# Mutations in a minibinder against a Flammeovirgaceae DUF1573 domain-containing protein

Target: MKIITKYILLFSLFLLTSLSHAQENEEDWQELSIQDGVEFVWMKTSSKISGNLNVVIKVKNTNPYKVFVAFEPTFICSEDKEENQPKEEIYLEADTEPSLHSFRVCTLENEPSVELKNLIIRKEN

Starting binder: MRWRIYIYYRKGNKPKPVYVDASDEEHLLDAIEVAIDELRKKGIYDFYIYGVNDENDPEETEELRKALERLKELVEREYDDINVFLSEIEVR

Here is the predicted structure of the unmutated complex.
């Protein structure tokens, strides 16, 4: 049973490395809002190229139809510091990859928080 | 100034766009990197970038084109396993 031996070796090596490396998925993304079949998540990340710290909002349309989405993100950097951003307006096709929106905000703070204001979601057409 | 780009890649039979909106070139670079990292986790290494300028101003269109050329160089230098292909800028 030489085929079985080969698969056991491949599985063993794969399993050991996978279990040792816990980061396999989207655990860095934090839920922000779910409304009318549109999902909003966010995270803080750093650029390998620029070294800048960014806050990213990911917007996914889970509806079987195209939507128009408008929102105004507000970032709370600390108790006394907020950074508002202009309104974002996007069209999201059904069954497509999420929209990514990057913001250079709260670069000196430990953990920003995010709010969405004036959220509008409408079926296109 | 508001620049919008779309990142296409092939998955199955049809490309799937990823929208990236940014307000300046340095911000655009950071957003492109995040999108690339997300897609590289899915085994995607060839990226097609399509820019849209919502202003009918040839000077701003040329600025976006130059910015995308600079960003392509930076990204391909940092990530030696990817390729970025640029398309013409669409003016609205």
């Amino acid at each position: 049973m030489k085929i079985i031996t080969k698969y056991i070796l491949l599985f063993s090596l794969f399993l050991l490395t996978s279990l040792s490396h816990a980061q396999e998925n989207e655990e860095d993304w934090q839920e922000l809002s779910i409304q009318d079949g549109v999902e909003f998540v966010w995270m803080k990340t750093s650029s390998k190229i620029s070294g800048n710290l960014n806050v990213v909002i990911k917007v996914k349309n889970t509806n079987p139809y195209k939507v128009f989405v408008a929102f105004e993100p507000t970032f709370i950097c600390s108790e006394d510091k907020e950074e508002n951003q202009p309104k974002e307006e996007i069209y999201l096709e059904a069954d497509t990859e999420p929209s990514l929106h990057s913001f250079r905000v709260c670069t000196l703070e430990n953990e920003p928080s995010v709010e969405l204001k004036n959220l509008i979601i409408r079926k296109e057409n | 100034m508001r620049w919008r780009i779309y990142i296409y890649y092939r998955k199955g039979n049809k490309p799937k766009p990823v929208y990236v909106d940014a307000s300046d070139e340095e911000h655009l670079l950071d957003a492109i990197e995040v999108a690339i990292d997300e897609l590289r986790k899915k085994g995607i290494y060839d990226f097609y970038i399509y820019g849209v300028n919502d202003e009918n101003d040839p000077e701003e269109t040329e600025e976006l084109r130059k910015a995308l050329e600079r960003l392509k160089e930076l990204v391909e230098r940092e990530y030696d396993d990817i390729n970025v292909f640029l398309s013409e800028i669409e003016v609205r």

All structures and binding effects described here were computed, not measured.

## The second strand and the helices

The first mutant, p.Pro17Tyr, replaced a strand 2 proline that grazed target Thr96 and Glu97. It looked like a step backward in predicted binding. The tyrosine only brushed these residues and Glu93, while binder Val18 and Lys42 lost contact with Glu97, so the ring apparently unsettled its neighbours for little return.

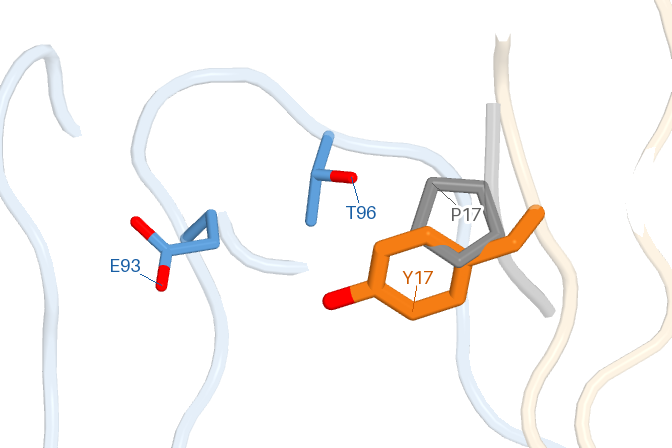
Close-up of p.Pro17Tyr with target Glu93 and Thr96, showing the old side chain in gray, the new one in orange and target residues in blue. Here and below, any dashes link polar atoms that lie close in one sampled model; the description keeps to bonds found in a majority of the models.

The mutation p.Leu74Phe enlarged a helix 2 residue resting against target Ile49. This binder was a weaker predicted hit than the template, still the starting design. Phenylalanine kept the contact, but binder Glu78 lost its own with Ile49, perhaps because the ring crowded the site.

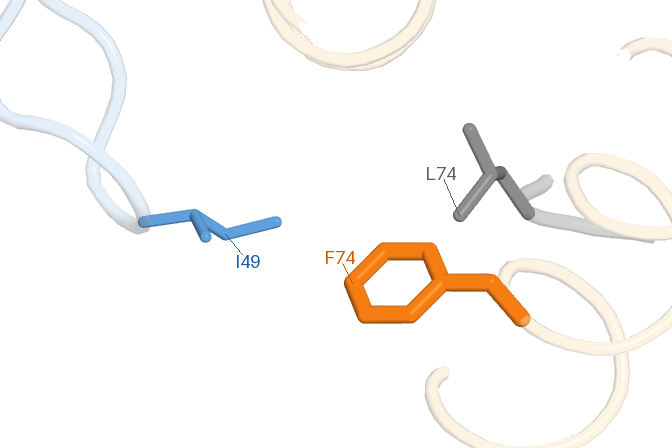
Close-up of p.Leu74Phe with target Ile49.

In p.Tyr19Glu, the original strand 2 tyrosine lay against target Leu92 and Ser99 and shared a backbone hydrogen bond with Leu100. The mutant was expected to be less able to bind. Glutamate scarcely reached Leu100, suggesting that the ring's packing had helped hold the two backbones together.

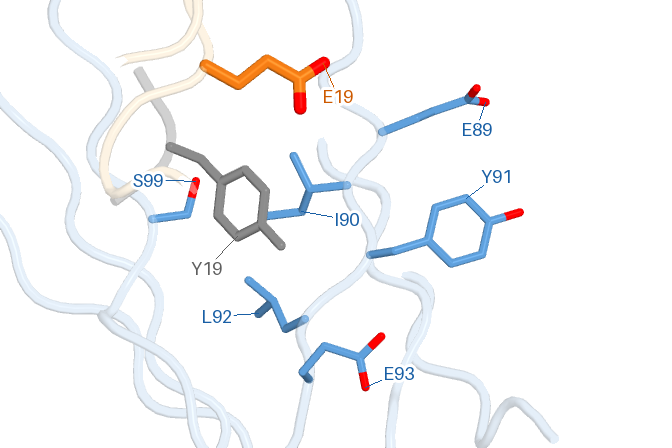
Close-up of p.Tyr19Glu with target Ile90, Leu92 and Ser99.

## Helix 1 and the target's strand face

The mutation p.Asp30Glu lengthened a helix 1 side chain that hydrogen-bonded to target Ser47, Ser50 and Asn54. With it in place, modelled binding was weaker than for the template. Glutamate traded those bonds for one to Asn52 and a salt bridge with Arg104, probably overreaching a polar site suited to shorter residues.

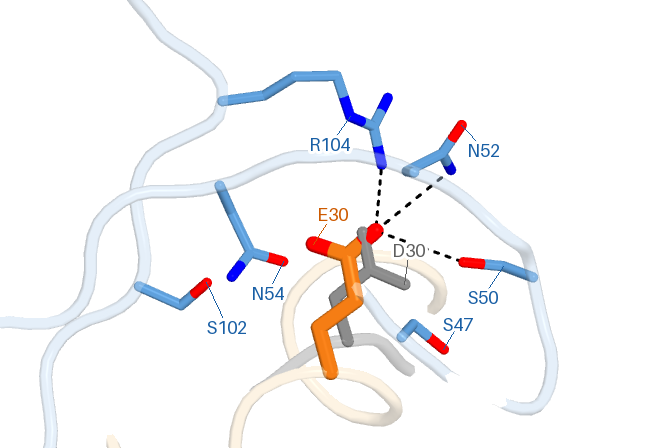
Close-up of p.Asp30Glu with target Ser47, Ser50, Asn52, Asn54 and Arg104.

The next mutant combined p.Glu33Pro, p.Glu38Leu and p.Lys42Thr in helix 1. Glu33 had hydrogen-bonded to target Ser47 and the backbone of Lys48 and Ile49, Glu38 had touched Trp29 and paired with Lys58, and Lys42 had paired with Glu97. Together the mutations weakened predicted binding. The binder shifted, with Pro33 against Ile49, Leu38 against Val56 and Leu100, and Thr42 disengaged. Lost polar contacts or a proline-distorted helix could each have been responsible.

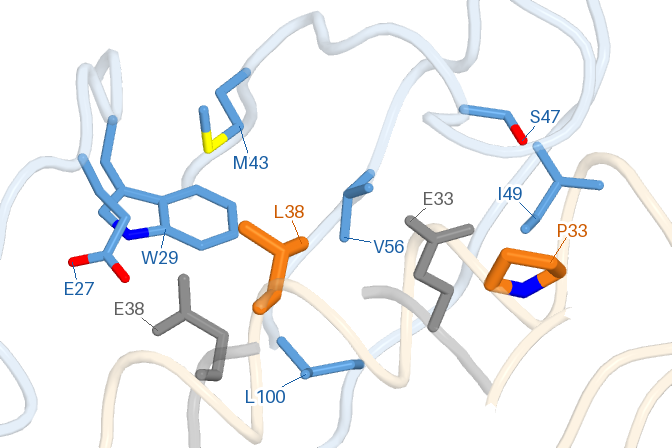
Close-up of p.Glu38Leu and p.Glu33Pro with target Trp29, Ser47, Ile49, Val56 and Leu100.

In p.Glu26Leu, the outgoing helix 1 glutamate formed a hydrogen bond with target Asn52 and a salt bridge with Arg104. When assessed computationally, the mutant bound less strongly than the template. Leucine still leaned on Arg104 but could make neither polar interaction, the likely cost.

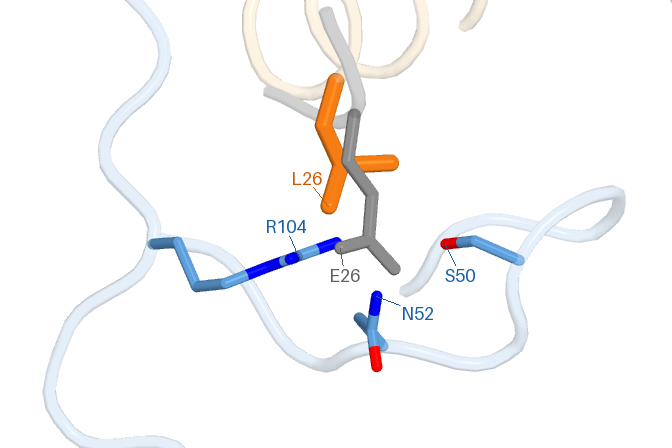
Close-up of p.Glu26Leu with target Ser50, Asn52 and Arg104.

The mutation p.His27Ala trimmed a helix 1 residue in glancing contact with target Asn54, Ser102, Phe103 and Arg104. It looked like a large improvement in predicted binding and became the template. Alanine nestled against Ser102 and Phe103, and its backbone hydrogen-bonded to Ser102. Binder Asp21 and Ser23 gained backbone bonds to Ser102, and Val20 reached Leu100. Histidine had probably held the chains apart, and its removal let the strand pairing extend, outweighing the loss of salt bridges from binder Lys16 and Glu26.

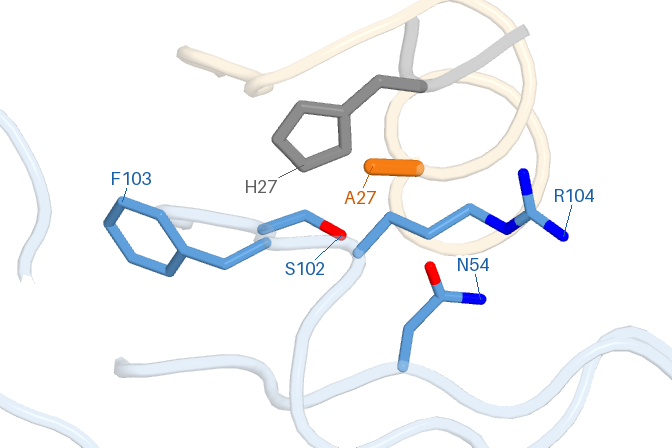
Close-up of p.His27Ala with target Asn54, Ser102, Phe103 and Arg104.

The mutations p.Val18Tyr, p.Ala31Phe and p.Glu33Gln were then made together. Val18, in strand 2, had touched target Glu97 and Leu100; in helix 1, Ala31 had skimmed Leu100 and Ser102, and Glu33 had held the Ser47–Ile49 segment. This binder was a far weaker predicted hit than the template. Tyr18 kept the same partners, Phe31 pressed on Val56, Leu100 and Ser102, and Gln33 let go. Binder Ala27 lost Ser102, suggesting that added bulk reopened the interface, although no mutation was tested alone.

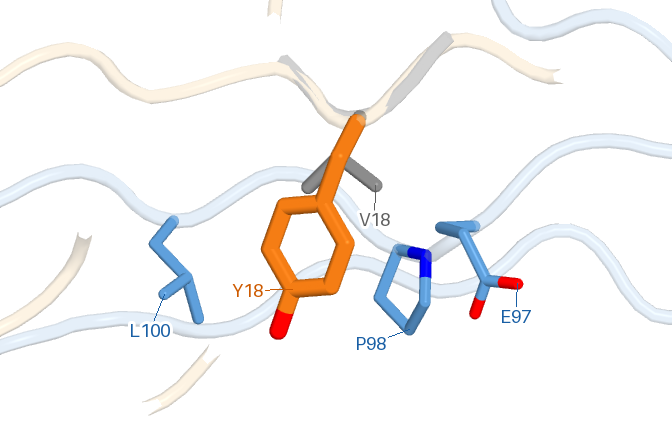
Close-up of p.Val18Tyr with target Glu97, Pro98 and Leu100, the old binder laid onto the new pose.

## Polar and charged positions along the interface

Another mutant carried p.Lys16Arg and p.Asp21Ala in strand 2 and p.Asp30Ser in helix 1. Lys16 had hardly reached target Asp95, Asp21 had paired its backbone with Leu100 and Ser102 while lying near the similarly charged Glu88, and Asp30 had contacted Ser47 and Asn54. The mutant was expected to bind better, and all three mutations entered the template. Arg16 formed a salt bridge with Asp95 and hydrogen-bonded to its backbone, Ala21 kept the pairing without the repulsion, and the short Ser30 still bonded to Asn54. Binder Met1 also settled on Glu88 and Phe103. Better charge matching plausibly helped, but individual contributions were unresolved.

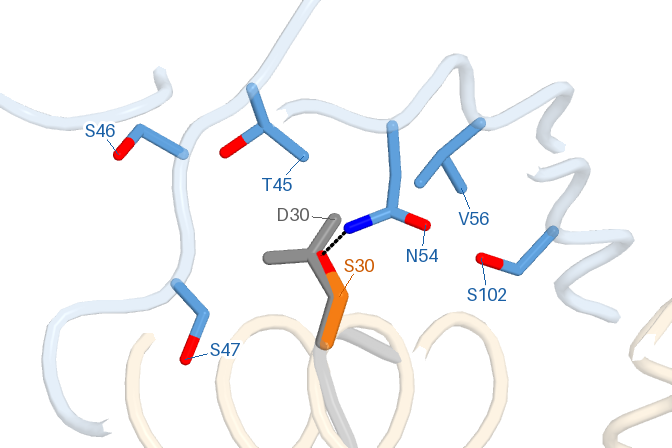
Close-up of p.Asp30Ser with target Thr45, Ser47, Asn54 and Ser102.

The mutation p.Val75Ile extended a helix 2 residue at the fringe of target Ile49. With it in place, modelled binding was about the same, and the template was retained. Isoleucine remained just as marginal, so its extra carbon apparently added nothing.

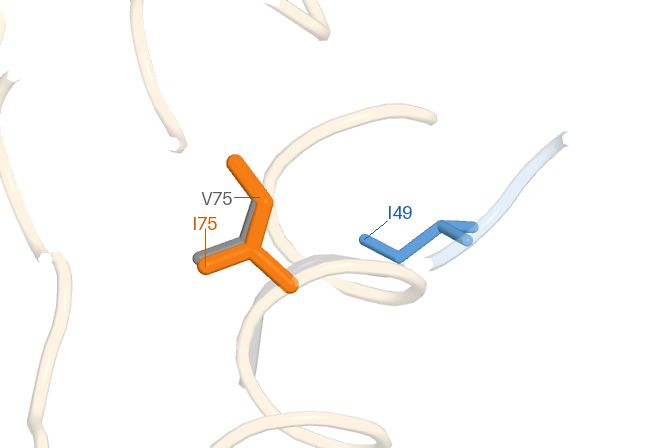
Close-up of p.Val75Ile with target Ile49.

The combination of p.Ala21Leu, p.Glu33Arg and p.Val34Ala altered the strand residue paired with target Leu100 and Ser102, the glutamate at Ser47–Ile49, and a helix 1 valine seated on Trp29, Met43 and Leu100. It weakened predicted binding. Leu21 preserved the pairing, but Arg33 made no lasting contact, Ala34 kept only Trp29, and binder Met1 came away. Positive charge near target Lys48 and thinner hydrophobic packing were both possible causes.

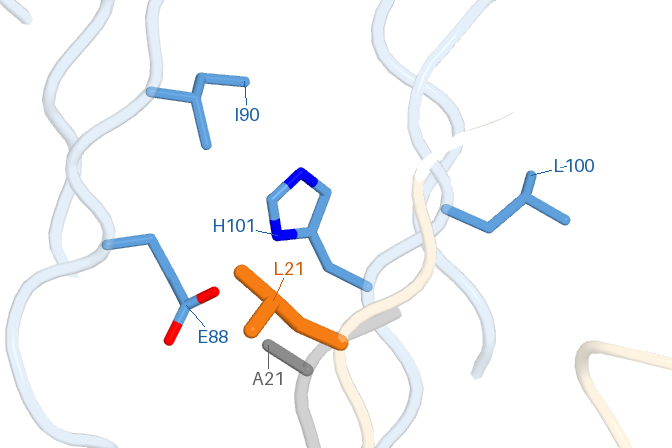
Close-up of p.Ala21Leu with target Glu88, Ile90, Leu100 and His101.

## The margins and the region around target Leu100

In p.Pro15Leu, the original strand 2 proline had no stable contact with the target. On computational assessment, the mutant bound about as strongly as the template and was not adopted. Leucine also stayed clear, consistent with a position outside the interface.

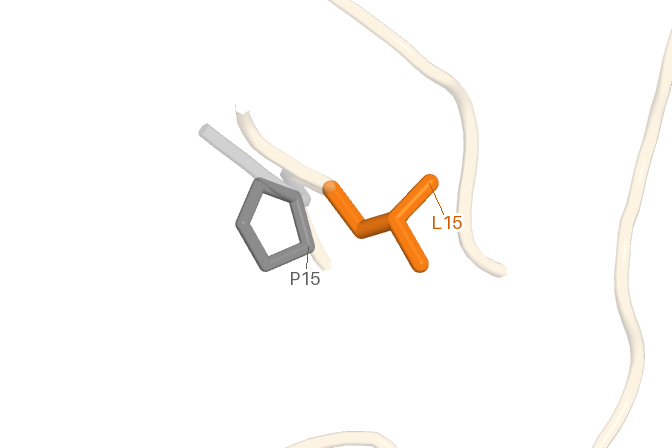
Close-up of p.Pro15Leu, with no target residue near enough to be drawn.

The mutations p.Met1Thr, p.Ala31Met and p.Leu74Ala replaced the terminal methionine on target Glu88 and Phe103, the alanine near Leu100 and Ser102, and the leucine on Ile49. The mutant looked like a long step backward in predicted binding. Thr1 disengaged, Ala74 hardly reached Ile49, and Met31 met Val56, Leu100 and Ser102, while binder Ala27 lost Phe103. Crowding at position 31 may have compounded the lost packing elsewhere.

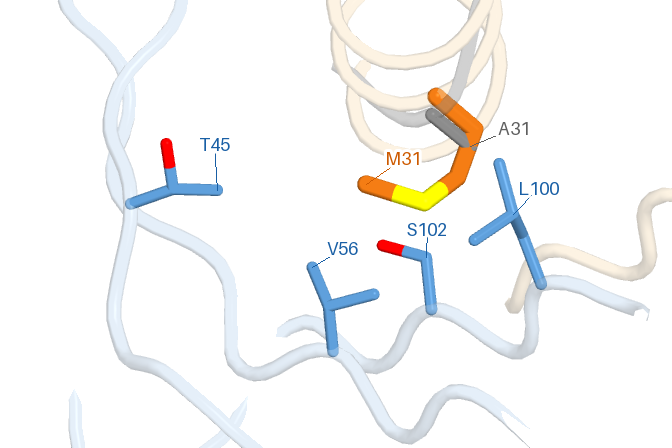
Close-up of p.Ala31Met with target Thr45, Val56, Leu100 and Ser102.

The mutation p.Ser23Gln changed a loop residue hydrogen-bonded to the backbone of target Ser102 and Arg104. This binder was a comparable predicted hit, and the template stood. Glutamine kept these bonds and added packing against Arg104, which was evidently of little value.

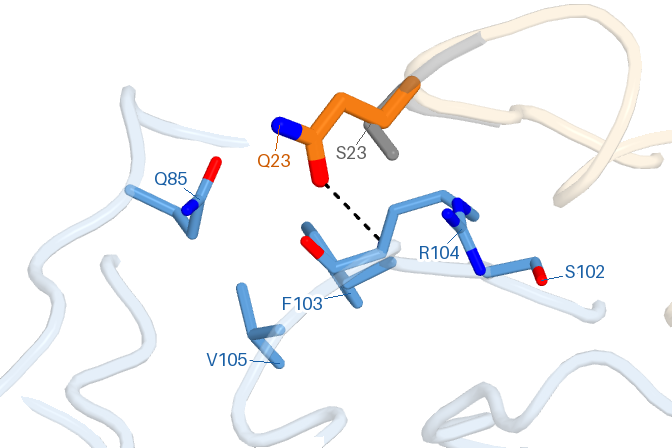
Close-up of p.Ser23Gln with target Gln85, Ser102, Phe103 and Arg104.

A further mutant joined p.Ala31Met, p.Glu33Met and p.Glu78Ala. Ala31 had bordered target Leu100 and Ser102, Glu33 had held Ser47–Ile49, and Glu78, in helix 2, had rested on Ile49. It was expected to be much less able to bind. Met33 and Ala78 made no lasting contacts, while Met31 again met Val56, Leu100 and Ser102 and binder Ala27 again lost Phe103. This fitted a wedging effect at position 31 without isolating it.

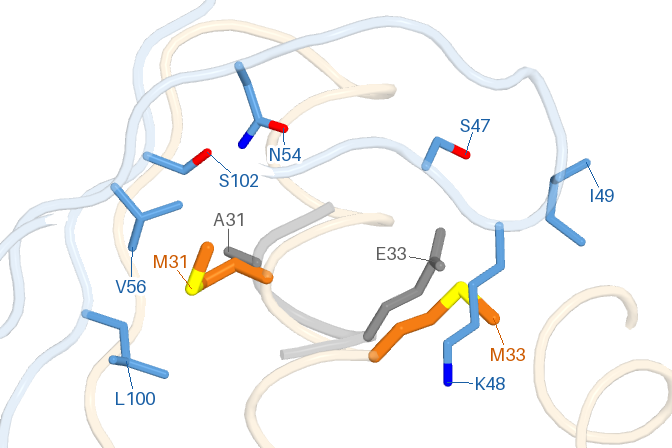
Close-up of p.Glu33Met and p.Ala31Met with target Ser47, Lys48, Ile49, Val56, Leu100 and Ser102.

The mutation p.Val20Phe enlarged a strand 2 residue touching target Leu100. With it in place, modelled binding was far weaker than for the template. Phenylalanine still touched Leu100, while binder Met1 and Tyr79 lost hydrogen bonds to target Glu88 and Lys48. These changes did not readily explain so large a decline, though the ring may have strained the binder's own packing.

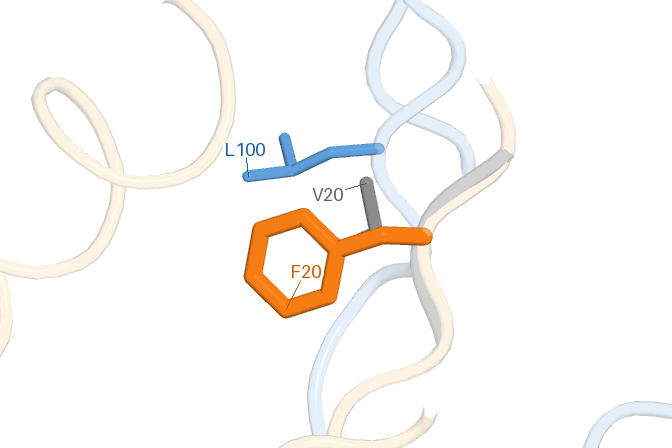
Close-up of p.Val20Phe with target Leu100.

The mutation p.Ser23Asn revisited the loop serine bonded to the backbone of target Ser102 and Arg104. It left predicted binding essentially unchanged and was not adopted. Asparagine kept those bonds, added one to Gln85 and touched Phe103. As with glutamine, the backbone seemed to matter more than the side chain.

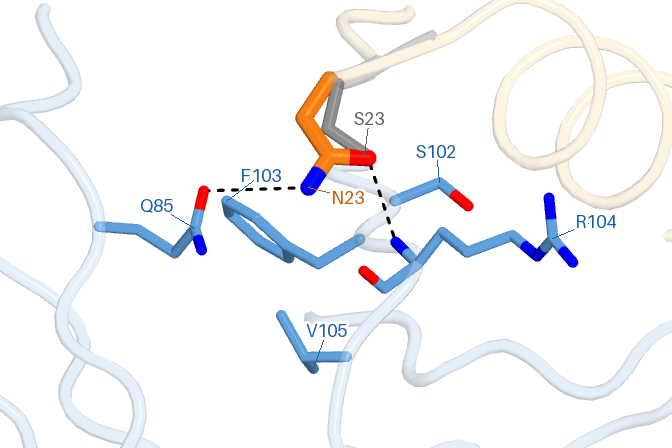
Close-up of p.Ser23Asn with target Gln85, Ser102, Phe103 and Arg104.

## What the predictions favored

The best design carried p.Lys16Arg, p.Asp21Ala, p.His27Ala and p.Asp30Ser, and was predicted to bind far better than the starting binder.

Final binder: MRWRIYIYYRKGNKPRPVYVAASDEEALLSAIEVAIDELRKKGIYDFYIYGVNDENDPEETEELRKALERLKELVEREYDDINVFLSEIEVR

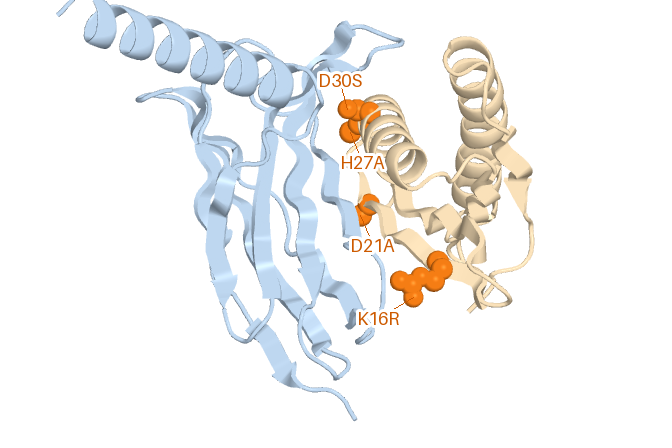
The final complex, with the target in pale blue, the binder in pale orange and side chains differing from the start as orange spheres.

The predictions favored close backbone pairing of binder residues 19, 21 and 23 with target Leu100–Ser102, supported by Tyr19 and a modestly sized Val20. A small residue at binder position 27, against target Ser102 and Phe103, gave the clearest gain. Every mutant that enlarged Ala31 fared far worse, although always alongside other changes.

On the helices, the predictions favored Glu26 near target Asn52 and Arg104, a short polar residue at position 30 for Asn54, and Leu74 on Ile49. Glu33 held the target's Ser47–Ile49 segment, and all combinations replacing it declined. Arg16 opposite target Asp95 and an uncharged residue 21 near Glu88 were favored as part of one combination, while binder positions 15, 23 and 75 tolerated the substitutions tried. The changes to avoid were aromatic rings at positions 17, 20 and 74, extra bulk where the chains approached closely, and the loss of established polar partners.